Fitting a nanobody to the small subunit of exodeoxyribonuclease 7

The surface this nanobody covers is a largely helical face of the exodeoxyribonuclease 7 small subunit from Actinomycetes, where a tryptophan, a methionine and several leucines lie among glutamates. All structures and binding effects described here are computed predictions, not measurements.

Target sequence: MATDPQPDQEQTDVADLSYEEARQELIELVARLEGGQAGLEESMRLWQRGEALAAHCEAWLDKAEASLGSEGTSEE

Starting nanobody sequence: QLQLVESGGGLVQAGGSLRLSCTASGSIMEIGWFRQGPGKEREFVAVIATTHREEYYVDSVKGRFTISRDNAKNTLYLQMNSLKSEDTAVYYCAAFQYEGWGNHYWGKGTRVTVSS

This is the structural model for those sequences.
Amino acid sequence: MATDPQPDQEQTDVADLSYEEARQELIELVARLEGGQAGLEESMRLWQRGEALAAHCEAWLDKAEASLGSEGTSEE
Amino acid sequence: QLQLVESGGGLVQAGGSLRLSCTASGSIMEIGWFRQGPGKEREFVAVIATTHREEYYVDSVKGRFTISRDNAKNTLYLQMNSLKSEDTAVYYCAAFQYEGWGNHYWGKGTRVTVSS
């Protein structure tokens, strides 16, 4: 039985987040980690989830680039 | 199996500088610095985020500490400038396996004492 809904499955699995949702959560997690208010266990959890969010954002950008079928954009 | 060995700690006057090193016996993955002051819980200090190559710091050390990595020496550094007495702590290098919870590694720590 779920006795504590606060860690409640992290609300949404990272794989199900849109790019904008993942980016926003990453910004918030970084702010919490850098704020120094998190204890050791929370800091490690924020670090781990932050890495997953960053990877998800990067994969999203890679898919967008691939669906364009080109990459002639080194410079603007 | 991954071995982490910290070095570079010592006694320094407030306002001084130290450079800590962490040498790993194998490939470094997720890695960062934590510290434990007297009577306190071990706390986050700095990390290099592998996916974006970004550096993150706890606010209390921003502008004073710099994390960096030398891949040729398989070594992580923490440059600590403008040291304050509240920076007194044992500094630990920590690393994670990206997959598999429970596979985290800590060094034995290196002691930093900042006086007056």

Numbering runs sequentially along each chain and follows no antibody scheme. At the start, binder F34, F96 and W106 together cover target L40, M44 and W47, while binder Y56, Y57, D59 and K62 gather around target E34. Each mutant is made from the best design so far, called the current lead, and compared with it.

The first mutation, G32K, replaces a binder glycine that only grazes target W47. The mutant looks like a far worse binder than the starting design in the prediction. No reliable pose emerges, but a long, charged side chain probably has no room beside the tryptophan.

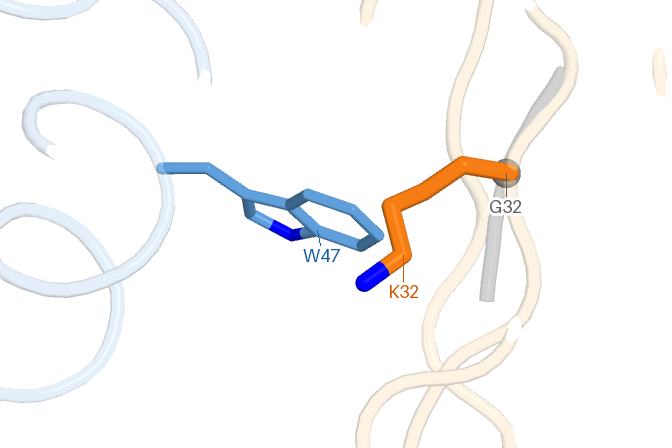
G32K, laid onto the earlier pose, is shown near target W47, with the old residue gray, the new one orange and the target blue. Dashes in these pictures mark polar contacts in a single prediction; the text counts only contacts that most of the models share.

T51D and Y56L change a threonine that brushes target A54, A55 and E58, and a tyrosine that rests on target V30 and E34. The result is predicted to be a much looser binder than the current lead. Its placement is uncertain. The aspartate may be repelled by target E58, the leucine may cover less surface than the ring, or both.

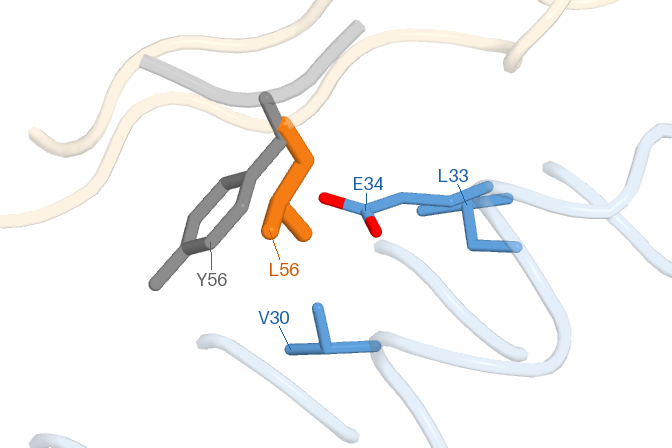
Y56L is shown with target V30, L33 and E34.

E30F replaces a glutamate lying against target W47 and the like-charged E51, and H52N replaces a histidine just within reach of target E58. This mutant is predicted to be strongly affinity-lowering. It has no dependable pose, so the cause is unclear, but removing an apparent charge conflict evidently guarantees no gain.

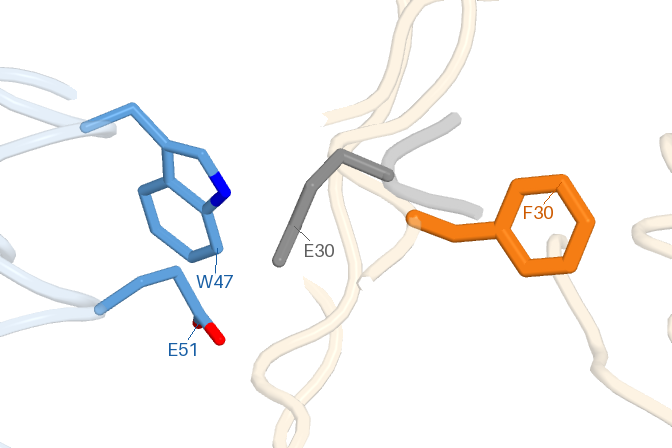
E30F is shown with target W47 and E51.

H52Q changes only that histidine at the edge of target E58. Predicted affinity stands below that of the current lead. The complex cannot be modelled with confidence, though the loss suggests that the ring matters more than its faint contact implies.

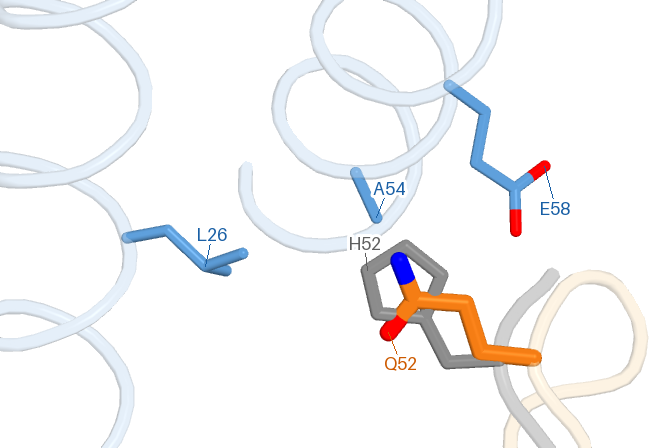
H52Q is shown with target L26, A54 and E58.

A49F enlarges an alanine that scarcely reaches target E51. The mutant shows far better predicted binding and becomes the current lead. The new ring lies against target W47, G50, E51 and A54. Glycine and alanine leave a low spot on a helix, and the phenylalanine probably fills it, burying nonpolar surface that a methyl group cannot reach.

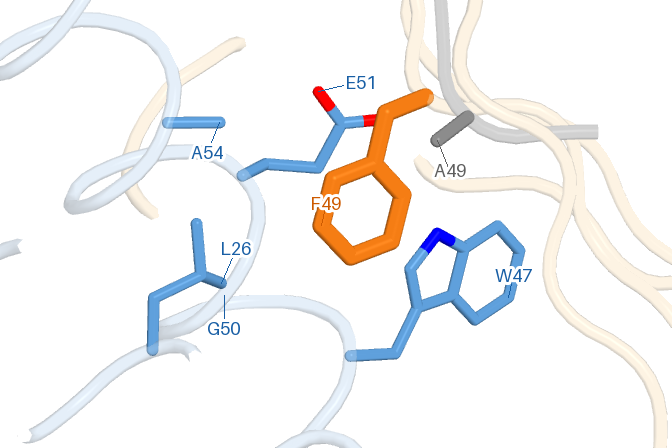
A49F is shown with target L26, W47, G50, E51 and A54.

V47L lengthens a binder valine that sits against target W47. One would expect this mutant to bind more weakly than the current lead. Leucine touches the same tryptophan, so the contacts do not explain the loss; the compact valine may simply fit better.

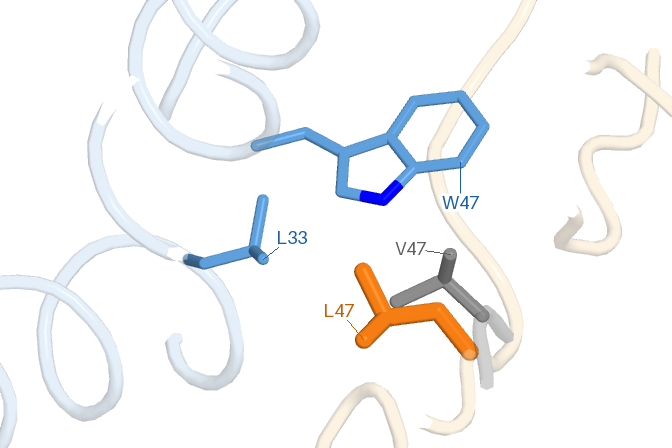
V47L is shown with target L33 and W47.

F49N puts a small amide in place of the ring spanning target W47, G50, E51 and A54. As modelled, it looks like a far worse binder than the current lead. Asparagine only skims target E51, and binder T51 loses its contact with target E58. This supports the idea that the low spot needs filling.

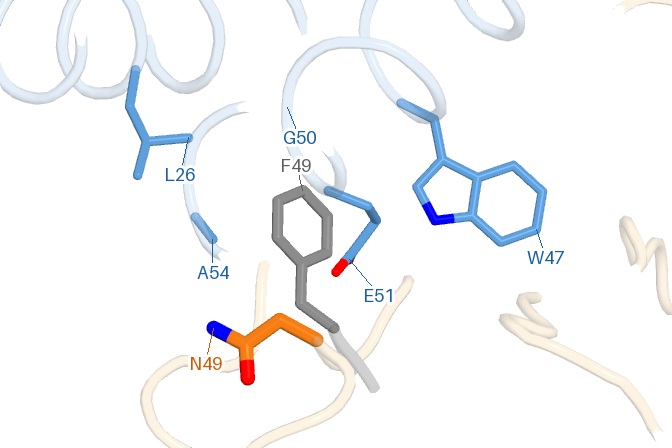
F49N is shown with target L26, W47, G50, E51 and A54.

T50S trims a threonine that makes a backbone hydrogen bond to target E51, while E54R reverses the charge of a binder residue with no steady target contact. The pair gives a tighter predicted binder and is carried forward. The contacts do not show why, since the serine only brushes target E51 in this model and the arginine finds no lasting partner. A more positive binder may suit this acidic target, but neither mutation is tested alone.

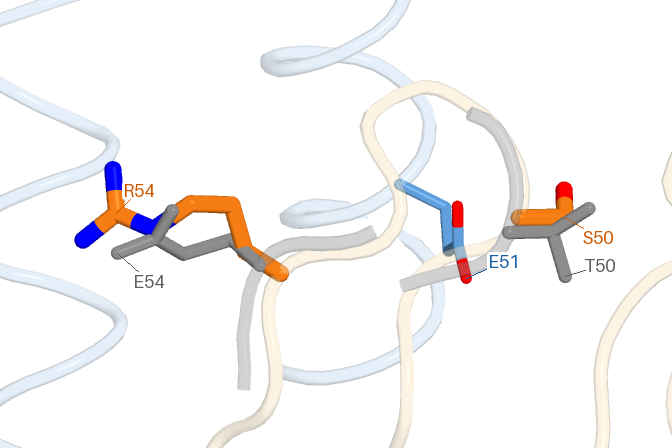
T50S and E54R are shown with target E51.

I31M alters an isoleucine at the fringe of target W47, and W101P a tryptophan with no regular contact on the target. The mutant is predicted to be affinity-preserving, and the current lead stays. The new residues are as peripheral as the old, which may explain the tolerance, although binder F96 trades contact with target M44 for target E51.

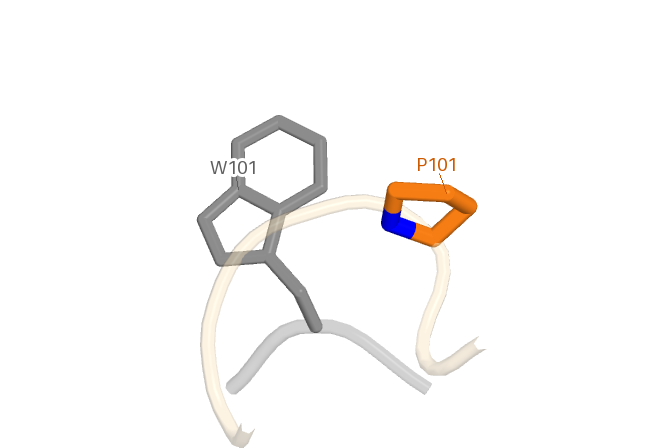
W101P is shown with the old binder laid onto the new pose and no target residue near enough to draw.

F49R and F96W replace two phenylalanines, the first now touching target W47, G50 and E51, the second target M44 and W47. Computed affinity falls far below that of the current lead. No convincing pose is found. Arginine may be a poor substitute for a nonpolar ring despite the nearby glutamate, and tryptophan may be too bulky, but their effects cannot be separated.

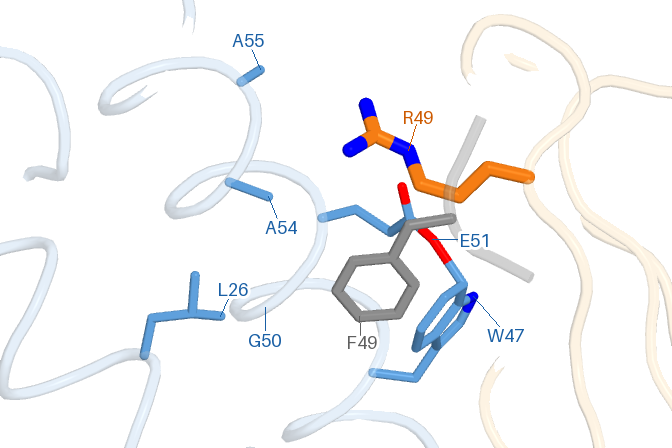
F49R is shown with target L26, W47, G50, E51, A54 and A55.

G32L and V47F enlarge two binder neighbours of target W47, the glycine that grazes it and the valine that presses on it. The mutant shows much poorer predicted binding. Its position on the target is unresolved, and crowding around the tryptophan is a plausible cause.

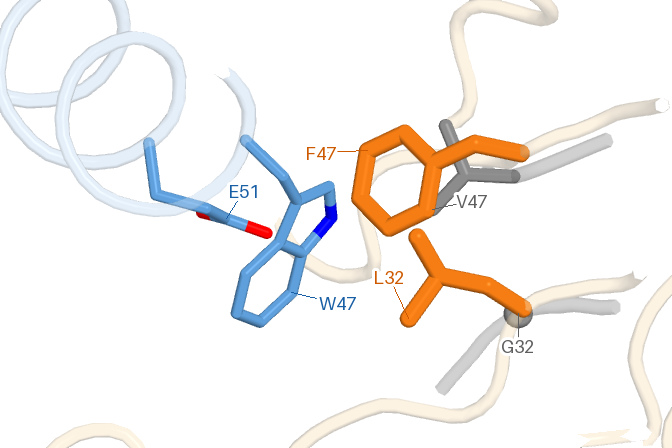
V47F and G32L are shown with target W47 and E51.

I31M now appears alone, at the isoleucine that lightly touches target W47. One would expect it to bind about as tightly as the current lead, and it is not kept. Methionine touches the tryptophan just as lightly. Binder H104 gains packing and a hydrogen bond with target Q48, and binder F96 again shifts from target M44 to E51, with no evident net benefit.

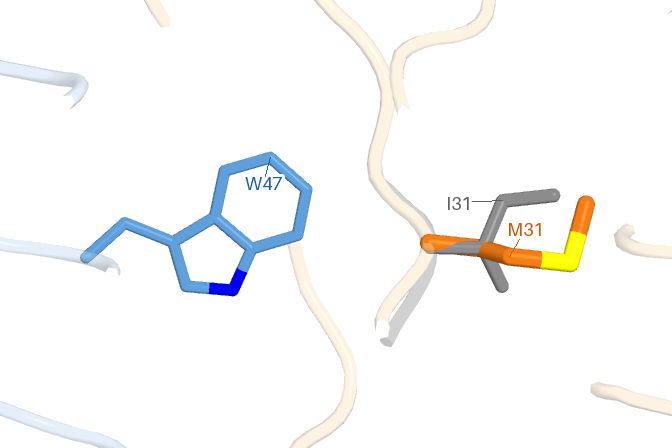
I31M is shown with target W47.

I28T puts a polar side chain at a position with no persistent target contact. In the prediction it looks like neither a better nor a worse binder, so the current lead is retained. Threonine also stays clear of the target, which probably explains the result, although binder F96 loses contact with target M44.

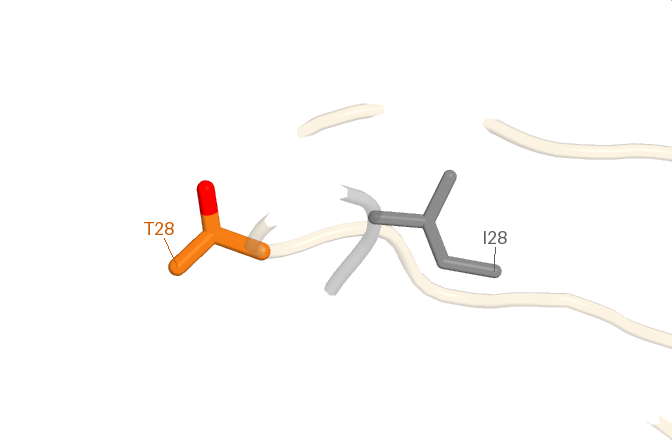
I28T is shown with the old binder laid onto the new pose and no target residue within drawing range.

F96L replaces the ring on target M44 and W47, together with W101P at the tryptophan that lacks a steady partner. The resulting nanobody is predicted to be a tighter binder and becomes the current lead. Leucine settles against target W47 and Q48, proline still makes no steady contact, and binder S50 gains a hydrogen bond to target E51. Since W101P made little difference alongside I31M, a better fit by leucine is a reasonable guess, but F96L is not tested alone.

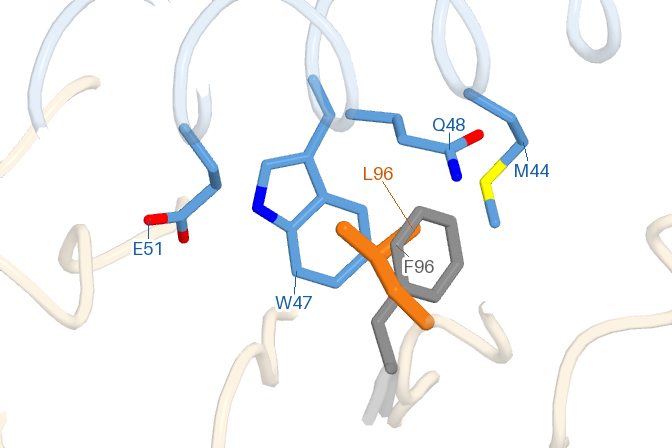
F96L is shown with target M44, W47, Q48 and E51.

T51L and Q97L put leucines in place of a threonine resting on target A55 and a glutamine skimming target Q48. The mutant is predicted to be affinity-lowering. Binder L51 still meets target A55, while binder L97 has no stable contact. Polar groups thus seem to be given up for no new packing, and either change could be responsible.

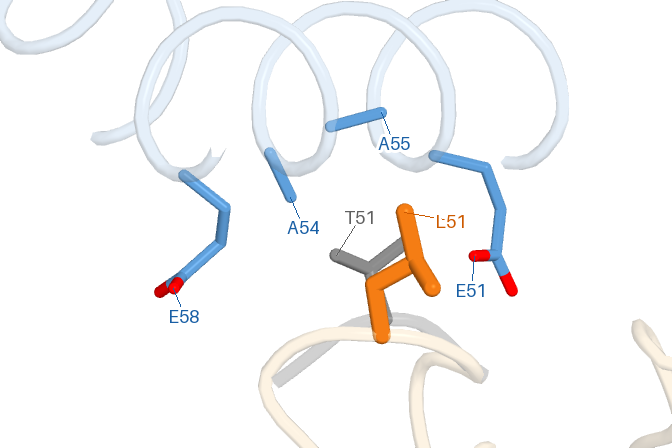
T51L is shown with target E51, A54, A55 and E58.

F49H substitutes a smaller, polar ring for the one covering target W47, G50, E51 and A54. Predicted affinity stands far below that of the current lead. Histidine touches target E51 and hydrogen-bonds to it, but gives up the other contacts. Binder S50 also loses its hydrogen bonds to target E51, and binder T51 leaves target A55. A new hydrogen bond apparently cannot repay the loss of broad nonpolar packing.

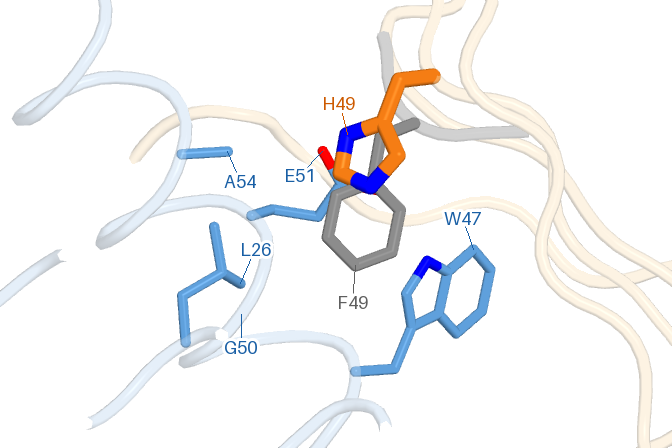
F49H is shown with target L26, W47, G50, E51 and A54.

G32D and S50I change the glycine beside target W47 and the serine hydrogen-bonded to target E51. The mutant shows far poorer binding in the prediction. There is no trustworthy pose to inspect. Isoleucine lacks the serine hydroxyl, however, and aspartate would bring bulk and charge next to the tryptophan, so either could do harm.

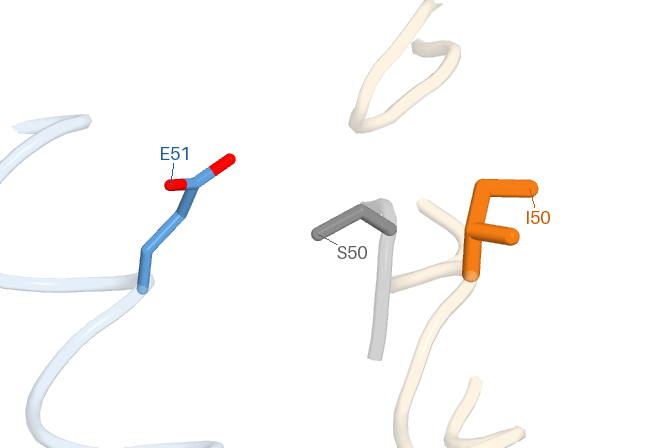
S50I is shown with target E51.

E30T replaces the glutamate against target W47 and E51, and V47Y the valine against target W47. One would expect this mutant to bind much more weakly than the current lead. Threonine keeps both partners, and tyrosine reaches target L33 as well as W47. Binder M29 picks up target E51, but binder F49 leaves target W47 for L26, and binder K62 no longer lies against target E34. The larger tyrosine may push the interface out of its better arrangement, though E30T could also contribute.

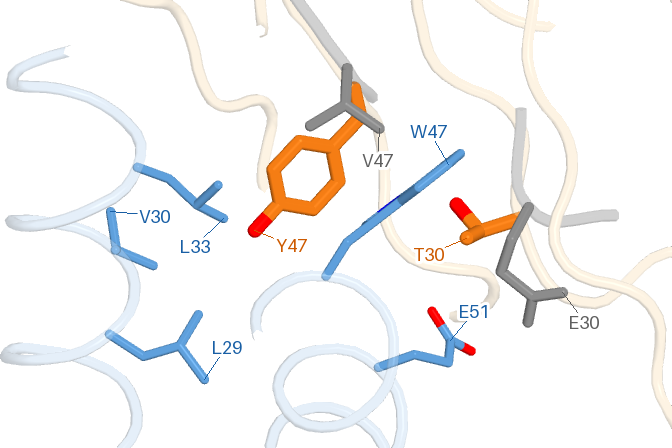
E30T and V47Y are shown with target L29, V30, L33, W47 and E51.

The best design overall carries A49F, T50S, E54R, F96L and W101P. It has a confidently modelled interface and is predicted to bind far better than the starting nanobody.

Final sequence: QLQLVESGGGLVQAGGSLRLSCTASGSIMEIGWFRQGPGKEREFVAVIFSTHRREYYVDSVKGRFTISRDNAKNTLYLQMNSLKSEDTAVYYCAALQYEGPGNHYWGKGTRVTVSS

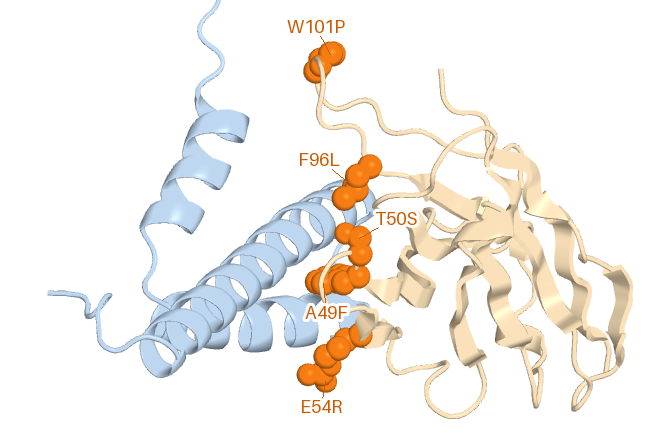
The final complex is shown with the target pale blue, the binder pale orange and the side chains that differ from the start as orange spheres.

The predictions favor a close, mostly nonpolar fit around target W47. The clearest preference is for phenylalanine at binder position 49, over target G50 and A54, where alanine, asparagine and histidine all do far worse. Nearby, the favored binder keeps valine at 47 and glycine at 32, with glutamate at 30, threonine at 51 and histidine at 52. Serine at 50 with arginine at 54, and leucine at 96 with proline at 101, are supported as pairs. The remaining interface includes binder F34 and W106 on target L40 and M44, binder F44 on target L33, and binder Y56, Y57, D59 and K62 holding target E34 through packing, backbone hydrogen bonds and a salt bridge; none of these is tested singly.

Binder positions 28, 31 and 101 tolerate the changes tried. The predictions argue against adding bulk at 32 or 47, putting a small or polar side chain at 49, and trading the packing on target W47 for new contacts elsewhere.